The binder covers a mostly helical surface of the RNA polymerase sigma-70 factor from Planctomycetia, where nonpolar side chains lie among polar and charged ones. All structures and binding outcomes here are computed, not measured.

Target sequence: MNEHTRTVMRQWTLAQPVVSAFITSIVRDFTDRDDVLQDTAVAVLESSPRYDSARPFLAWALGIAQNQIRLYLRRCSRDRLLLDEGLVEIVAASFERVSSADHLRQLEELRECLSGLEDRERQLFELRYAQDLKPAAMGRILEMHPNTVSKALQRIRDQLRECLQRRAAMEGPA

The starting binder, a 78-residue minibinder: MRERVLEAIAEMEEAIANGEPIEEIKRRGIERLEAILEEVEDEFLRNFIKAILASLRYEGLTAEDIQVVLDFFRGYLQ

Predicted starting complex, target first:
Amino acid sequence: MNEHTRTVMRQWTLAQPVVSAFITSIVRDFTDRDDVLQDTAVAVLESSPRYDSARPFLAWALGIAQNQIRLYLRRCSRDRLLLDEGLVEIVAASFERVSSADHLRQLEELRECLSGLEDRERQLFELRYAQDLKPAAMGRILEMHPNTVSKALQRIRDQLRECLQRRAAMEGPA
Amino acid sequence: MRERVLEAIAEMEEAIANGEPIEEIKRRGIERLEAILEEVEDEFLRNFIKAILASLRYEGLTAEDIQVVLDFFRGYLQ
């Protein structure tokens, strides 16, 4: 390990409480917070040859943490770890449906519609509803303008509403 | 409450622009953010304030470093 890398890792040790606090502000699962911090530490070591000492180290390290959070969230949305019953119910509440007798079926229909979302769309929904992030924070993580995030979220909601209406029409006699 | 955090950040940024001593900027910023933290119940905002506080307590930062860090965190609130 050369001197440049030793210097980076010393600065990382000092920055770790700040980076940990930032990860905690976004990642809600306790076990996953530690995993993301560990992945960030590895990424700092691997990126150390590219660290430009003319830049503030803390800002550089936070940028790496932001990237690791983005990778973590993409993995969660692909594995649907954040599409549990609680999330589906939160999303369902935004689509007022009349039939209480079909509550379980309505949740399954919504789950099917959610499974039809593309990876990017799923990431947006999980960030907004599972992580409770506002469009500004979502935009920084996804490298999108906040207005673009807001418009995308609305388009996805409209898409899901249409999916639910189509499924209701197909399964029930009109 | 989000607005109060943004105001605290803006006050620190103004103090940096005015060339105030960095240790005074950090001390006042920490006091202000800790007071806000005692009133905030939203977990996201609480953890976010704690991240800003940890940044201000980070040793060896110049005024330029603090400005870059404040810009980073403000982007998540706006």
């Amino acid at each position: 390990m050369n001197e440049h890398t030793r210097t980076v890792m010393r600065q990382w040790t000092l920055a770790q409480p700040v980076v940990s606090a930032f990860i905690t502000s976004i990642v809600r699962d306790f076990t996953d917070r530690d995993d993301v911090l560990q992945d960030t530490a590895v990424a700092v070591l691997e990126s150390s040859p590219r660290y430009d000492s003319a830049r503030p180290f803390l800002a550089w390290a936070l940028g790496i943490a932001q990237n690791q959070i983005r990778l973590y969230l993409r993995r969660c949305s692909r594995d649907r770890l954040l599409l549990d019953e609680g999330l589906v119910e939160i999303v369902a509440a935004s689509f007022e449906r009349v039939s209480s007798a079909d509550h379980l079926r309505q949740l399954e229909e919504l789950r099917e519609c959610l499974s039809g979302l593309e990876d990017r769309e799923r990431q947006l929904f999980e960030l907004r509803y599972a992580q409770d992030l506002k469009p500004a924070a979502m935009g920084r993580i996804l490298e999108m303008h906040p207005n673009t995030v807001s418009k995308a979220l609305q388009r996805i909601r409209d898409q899901l509403r249409e999916c639910l209406q189509r499924r209701a029409a197909m399964e029930g006699p009109a | 409450m989000r607005e109060r955090v943004l105001e605290a950040i803006a006050e620190m940024e103004e103090a940096i622009a005015n060339g105030e001593p960095i240790e005074e900027i950090k001390r006042r910023g920490i006091e202000r953010l800790e007071a806000i933290l005692e009133e905030v119940e939203d977990e996201f905002l609480r953890n976010f304030i704690k991240a800003i506080l940890a940044s201000l307590r980070y040793e060896g930062l110049t005024a330029e470093d603090i400005q870059v860090v404040l810009d980073f965190f403000r982007g998540y609130l706006q």

Mutations are always in the binder, and the residues they contact belong to the target. Each variant is built on and compared with the working design, the best one so far.

## Variant 1

Leucine 61 goes to phenylalanine and aspartate 65 to isoleucine. Leu61, in a loop, has no steady contact, while Asp65 in helix 4 rests against target Pro56. The predicted effect on binding is strongly detrimental. No reliable pose emerges, so contacts cannot explain the loss.

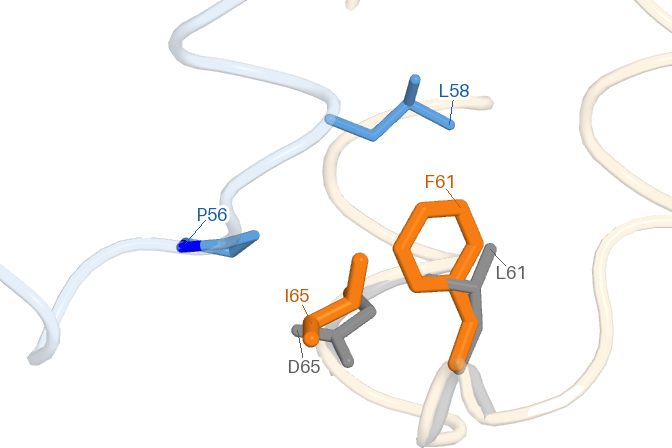
Leucine 61 to phenylalanine and aspartate 65 to isoleucine, overlaid on the earlier pose near Pro56 and Leu58, with old side chains gray, new ones orange and target residues blue. Only one of the repeated predictions is pictured each time, with dashes for its possible hydrogen bonds; the text counts only contacts that most of the models share.

## Variant 2

The mutations are alanine 51 to methionine, serine 55 to proline and tyrosine 76 to methionine. In helix 3, Ala51 meets target Ala21 and Ser55 grazes Val18 and Leu58. Tyr76, in helix 4, lies against Phe22, Ala137, Arg140 and Ile141 and hydrogen-bonds to Gln66. Predicted binding comes out far weaker, with the placement uncertain. Proline may disrupt helix 3, though it is only one suspect.

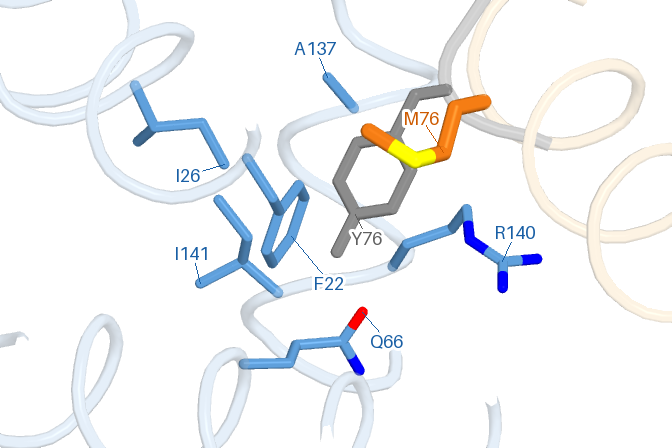
Tyrosine 76 to methionine, overlaid on the earlier pose near target Phe22, Gln66 and Arg140.

## Variant 3

Valine 68 to serine changes a contact with target Pro56, and tyrosine 76 to alanine removes the ring beside Phe22. Modelled affinity drops sharply. No dependable pose is found, and shedding nonpolar surface at two sites may be the cause.

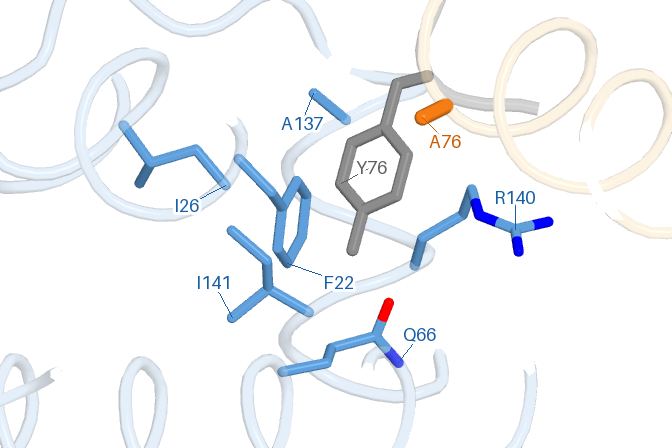
Tyrosine 76 to alanine, overlaid on the earlier pose near target Phe22, Ile26 and Ile141.

## Variant 4

Alanine 51 to serine and aspartate 65 to leucine alter the contacts with target Ala21 and Pro56, respectively. The computed effect is very unfavorable, and the binder's position is unresolved. A hydroxyl may suit the small nonpolar contact poorly, or losing the carboxylate may matter more.

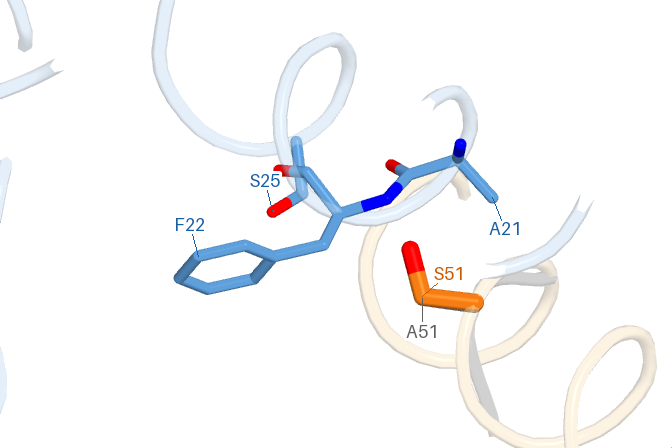
Alanine 51 to serine, overlaid on the earlier pose near target Ala21, Phe22 and Ser25.

## Variant 5

This variant combines phenylalanine 44 to serine, alanine 51 to aspartate and aspartate 65 to isoleucine. Phe44, in helix 3, touches target Ser25 and Leu133, while the other two meet Ala21 and Pro56. Binding is predicted to be much weaker, with no trustworthy pose. Burying a charge against Ala21 could be costly, but no mutation is tested alone.

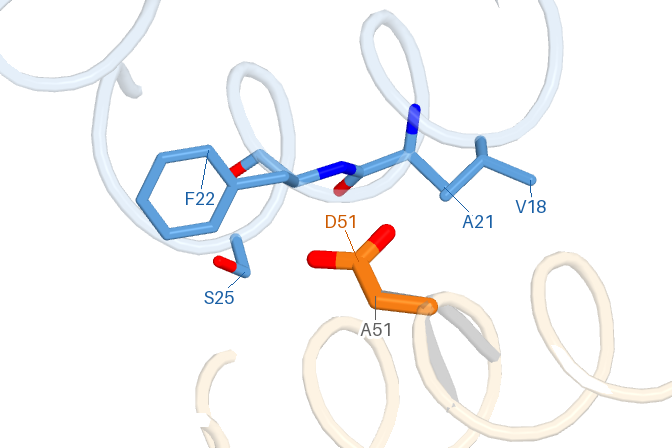
Alanine 51 to aspartate, overlaid on the earlier pose near target Val18, Ala21 and Ser25.

## Variant 6

Phenylalanine 44 and phenylalanine 48 both go to asparagine. Both rings lie against target Ser25, and Phe44 also reaches Leu133. Expected affinity falls steeply, and the binder finds no clear placement. Two short amides probably cannot cover the surface that the rings do.

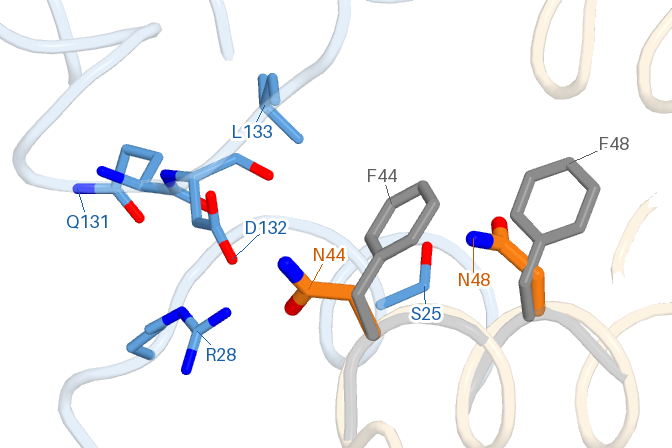
Phenylalanines 44 and 48 to asparagine, overlaid on the earlier pose near target Ser25, Arg28 and Leu133.

## Variant 7

Serine 55 and leucine 61 both go to alanine. Ser55 only brushes target Val18 and Leu58, and Leu61 has no regular partner. The predicted effect is favorable, and this becomes the working design.

The alanines keep much the same contacts, while binder Glu64 now settles against target Pro56. Alanine may stabilize helix 3 and suit its nonpolar neighbors better than serine, but the contacts reveal little about the gain.

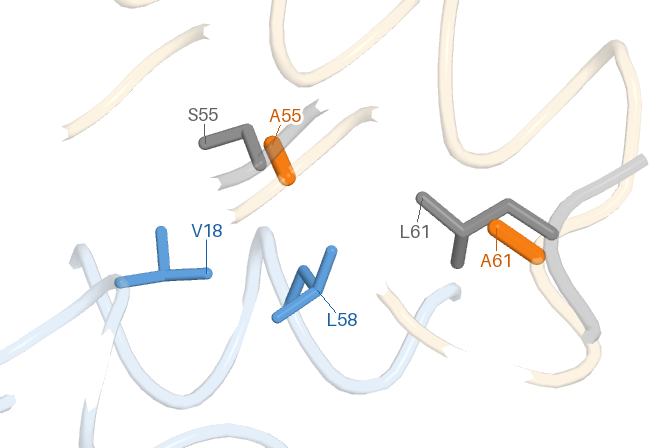
Serine 55 and leucine 61 to alanine, with target Val18 and Leu58.

## Variant 8

Glutamate 64 to aspartate shortens the side chain on target Pro56, and phenylalanine 72 to tyrosine adds a hydroxyl to the helix 4 ring on Phe22 and Leu62. Modelled binding comes out far weaker.

Asp64 hardly reaches Pro56. Tyr72 adds a contact with target Gln66, while binder Tyr76 loses its hydrogen bond to that residue and its contact with Ile141. The new hydroxyl may crowd its neighbor.

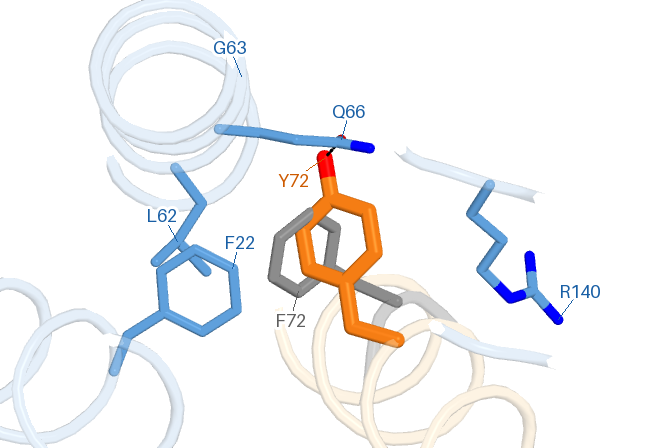
Phenylalanine 72 to tyrosine, with target Phe22, Leu62 and Gln66.

## Variant 9

The mutations are alanine 61 to valine, at a site with no lasting contact, and phenylalanine 73 to tyrosine, where helix 4 meets target Phe22 and Leu62. Predicted affinity rises greatly, and both mutations are carried forward.

The pose shifts. Tyr73 stays against Phe22 and hydrogen-bonds to target Ser25, while Val61 skims Leu58. Binder Phe48 gains target Ile26 and binder Thr62 gains Pro56, although Phe72 leaves Leu62. A ring that offers both nonpolar contact and a hydrogen bond plausibly anchors the new pose, but valine may share the credit.

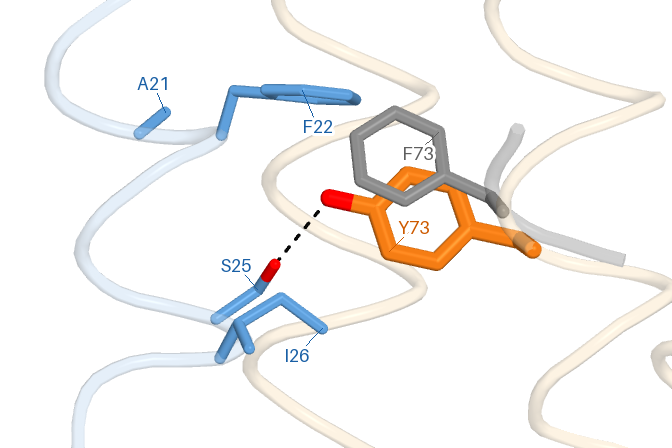
Phenylalanine 73 to tyrosine, with the old binder overlaid on the new pose near target Phe22, Ser25 and Ile26.

## Variant 10

Alanine 51 to lysine and alanine 54 to leucine enlarge the helix 3 residues facing target Ala21 and Val18. The computed effect is strongly detrimental.

Lys51 hydrogen-bonds to target Thr24 and Ser25, and Leu54 adds Pro17. However, binder Asn47 and Phe48 lose Ser25, and Phe44 loses Arg28. The extra bulk probably props the helix away from the surface.

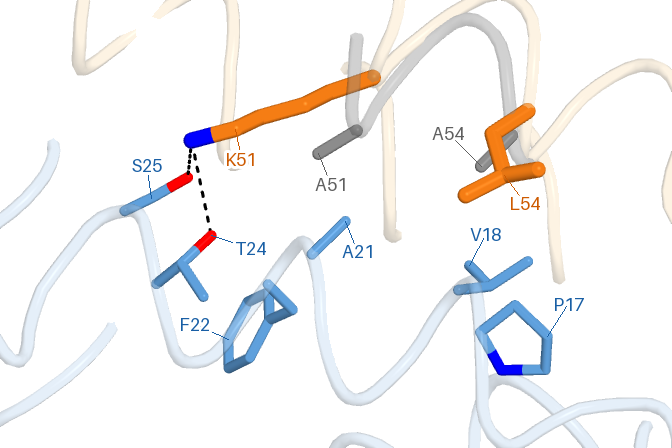
Alanine 51 to lysine and alanine 54 to leucine, with target Val18, Ala21, Thr24 and Ser25.

## Variant 11

Asparagine 47, against target Ser25, goes to arginine. Phenylalanine 72, now against Phe22, Ile26 and Gln66, goes to isoleucine. Binding is expected to be much weaker.

Arg47 sits near target Arg28 and Arg33, where repulsion is likely. Ile72 trades Ile26 for Leu62, and binder Tyr73 loses its hydrogen bond to Ser25, so altered packing may also contribute.

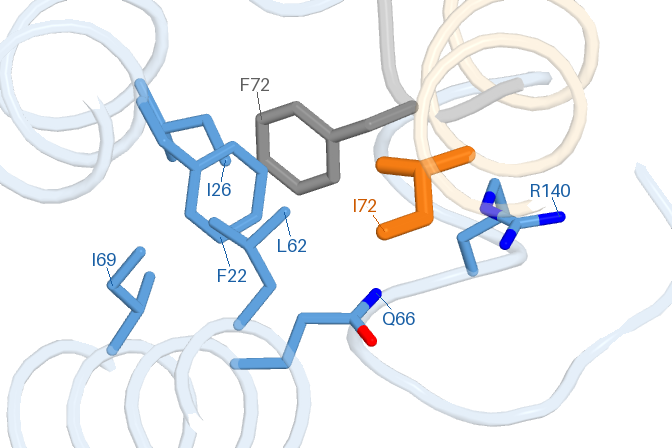
Phenylalanine 72 to isoleucine, with target Phe22, Ile26, Leu62 and Gln66.

## Variant 12

Glutamate 64 to glutamine neutralizes the residue on target Pro56, and valine 69 to arginine replaces a slight contact with Leu62. Modelled affinity decreases greatly, with no credible pose. Glutamine gives up any attraction to nearby target Arg55, and arginine may fit poorly beside a leucine.

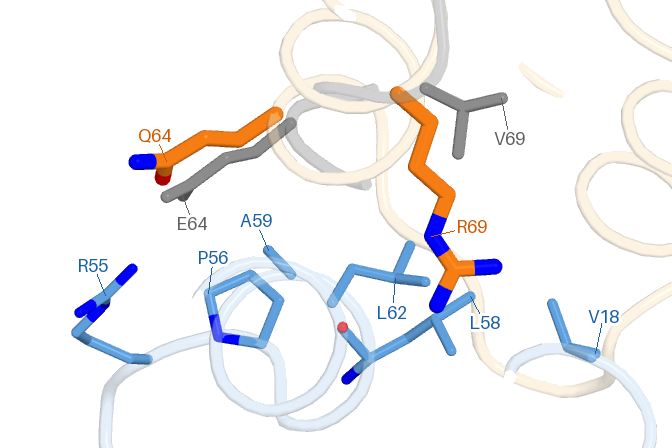
Valine 69 to arginine and glutamate 64 to glutamine, overlaid on the earlier pose near target Arg55, Pro56 and Leu62.

## Variant 13

Phenylalanine 72 to isoleucine is paired with tyrosine 76 to phenylalanine. Phe72 touches target Phe22, Ile26 and Gln66, and Tyr76 now touches Ile26 and Leu133. The predicted effect is very unfavorable.

Ile72 keeps only Phe22, while Phe76 meets Phe22, Ile26 and Ala137. As in variant 11, binder Phe48 and Thr62 lose target Ile26 and Pro56, suggesting that the ring at 72 helps hold the pose.

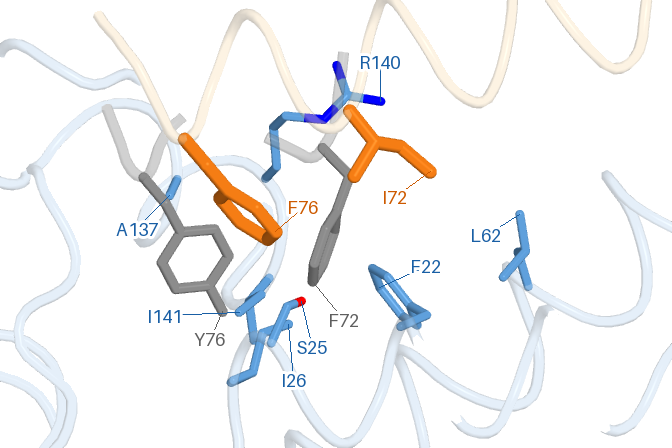
Tyrosine 76 to phenylalanine and phenylalanine 72 to isoleucine, with target Phe22, Ile26 and Ala137.

## Variant 14

Glutamate 64, on target Pro56, goes to tryptophan, and tyrosine 76, on Ile26 and Leu133, goes to phenylalanine. Computed binding comes out far weaker.

Trp64 retains Pro56, and Phe76 retains only Ile26. These modest contact changes explain little, although losing the negative charge near target Arg55 may matter.

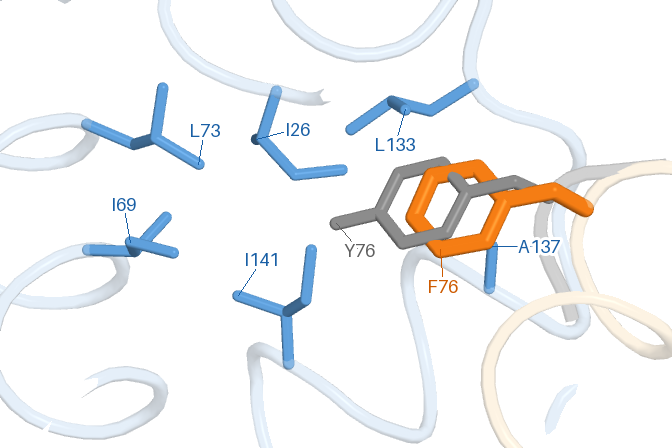
Tyrosine 76 to phenylalanine, with target Ile26 and Leu133.

## Variant 15

The mutations are phenylalanine 44 to arginine and tyrosine 58 to isoleucine. Phe44 lies against target Arg28, and Tyr58, in a loop, covers Ala15, Val18 and Leu58. Predicted affinity falls sharply, and the pose is uncertain. Arg44 could repel Arg28, while isoleucine may be too small for the nonpolar patch.

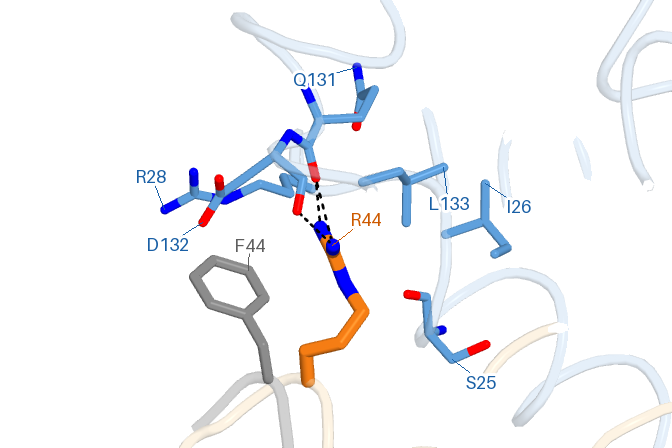
Phenylalanine 44 to arginine, near target Ser25, Arg28 and Asp132.

## Variant 16

This variant has alanine 55 to leucine, tyrosine 58 to methionine and tyrosine 73 to asparagine. Ala55 grazes target Val18, Tyr58 covers the patch around it, and Tyr73 meets Phe22 and hydrogen-bonds to Ser25. The modelled effect is severely detrimental, leaving no reliable placement. Losing two interface rings is a likely cause, and Leu55 may add crowding.

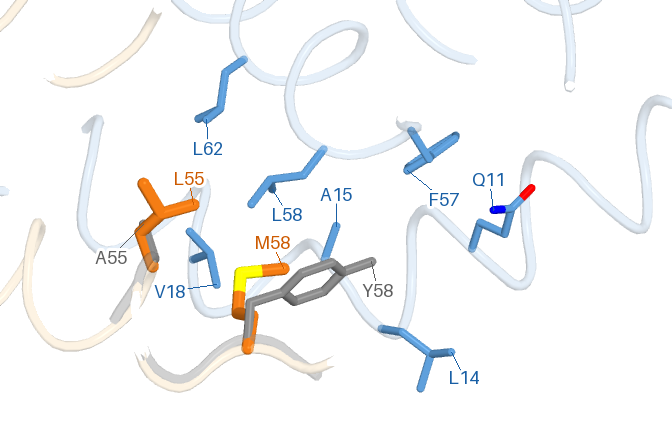
Tyrosine 58 to methionine and alanine 55 to leucine, overlaid on the earlier pose near target Ala15, Val18 and Leu58.

## Variant 17

Arginine 2 goes to glutamate, phenylalanine 48 to lysine and tyrosine 76 to valine. Arg2, in helix 1, forms a salt bridge with target Asp132 but sits near the like-charged Lys134. Phe48 touches Ser25 and Ile26, and Tyr76 touches Ile26 and Leu133. Predicted binding comes out stronger, and all three mutations are kept.

Glu2 forms a salt bridge with target Lys134, Lys48 hydrogen-bonds to the Ser25 backbone, and Val76 stays on Ile26. Better polar pairing may outweigh the lost ring contacts, though the contributions cannot be separated.

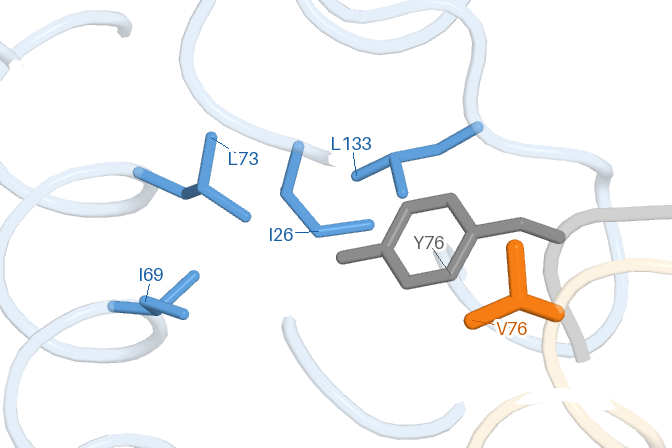
Tyrosine 76 to valine, with target Ile26 and Leu133.

## What the target favors

Variant 17 is the best design overall, combining the mutations of variants 7, 9 and 17. Its modelled interface is confident, and its predicted binding is far stronger than that of the starting binder.

Final sequence: MEERVLEAIAEMEEAIANGEPIEEIKRRGIERLEAILEEVEDEFLRNKIKAILAALRYEGVTAEDIQVVLDFYRGVLQ

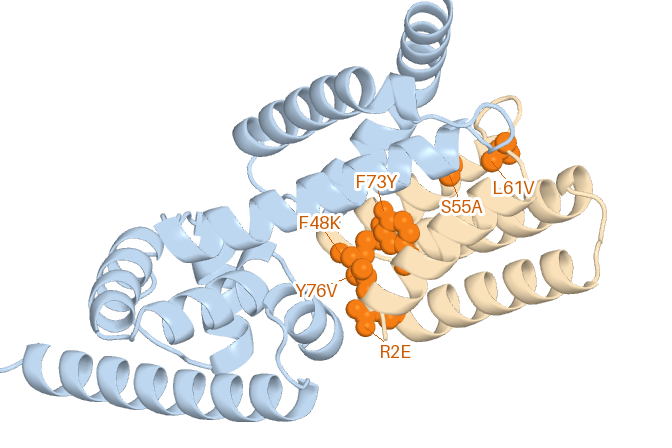
The final complex, with the target pale blue, the binder pale orange and side chains that differ from the start as orange spheres.

Every variant carries several mutations, so preferences at single positions are inferences. The predictions favor aromatic rings at the main contacts: binder Phe72 and Tyr73 on target Phe22, with the tyrosine hydrogen-bonding to Ser25, binder Tyr58 over target Ala15, Val18 and Leu58, and binder Phe44 against target Arg28. Binder positions 48 and 76 can do without rings, accepting lysine and valine in the final pose.

Along helix 3, the predictions favor alanine at binder positions 51, 54 and 55, close to target Ala21 and Val18. At the edges they favor acidic side chains: binder Glu2 pairs with target Lys134, Glu64 pairs with target Arg55, and Asp65 hydrogen-bonds to the backbone of target Ala59.

The changes to avoid, on these predictions, are bulk or polarity at binder position 51, nonpolar replacements for Glu64 or Asp65, loss of the main rings, and arginine close to target Arg28 and Arg33.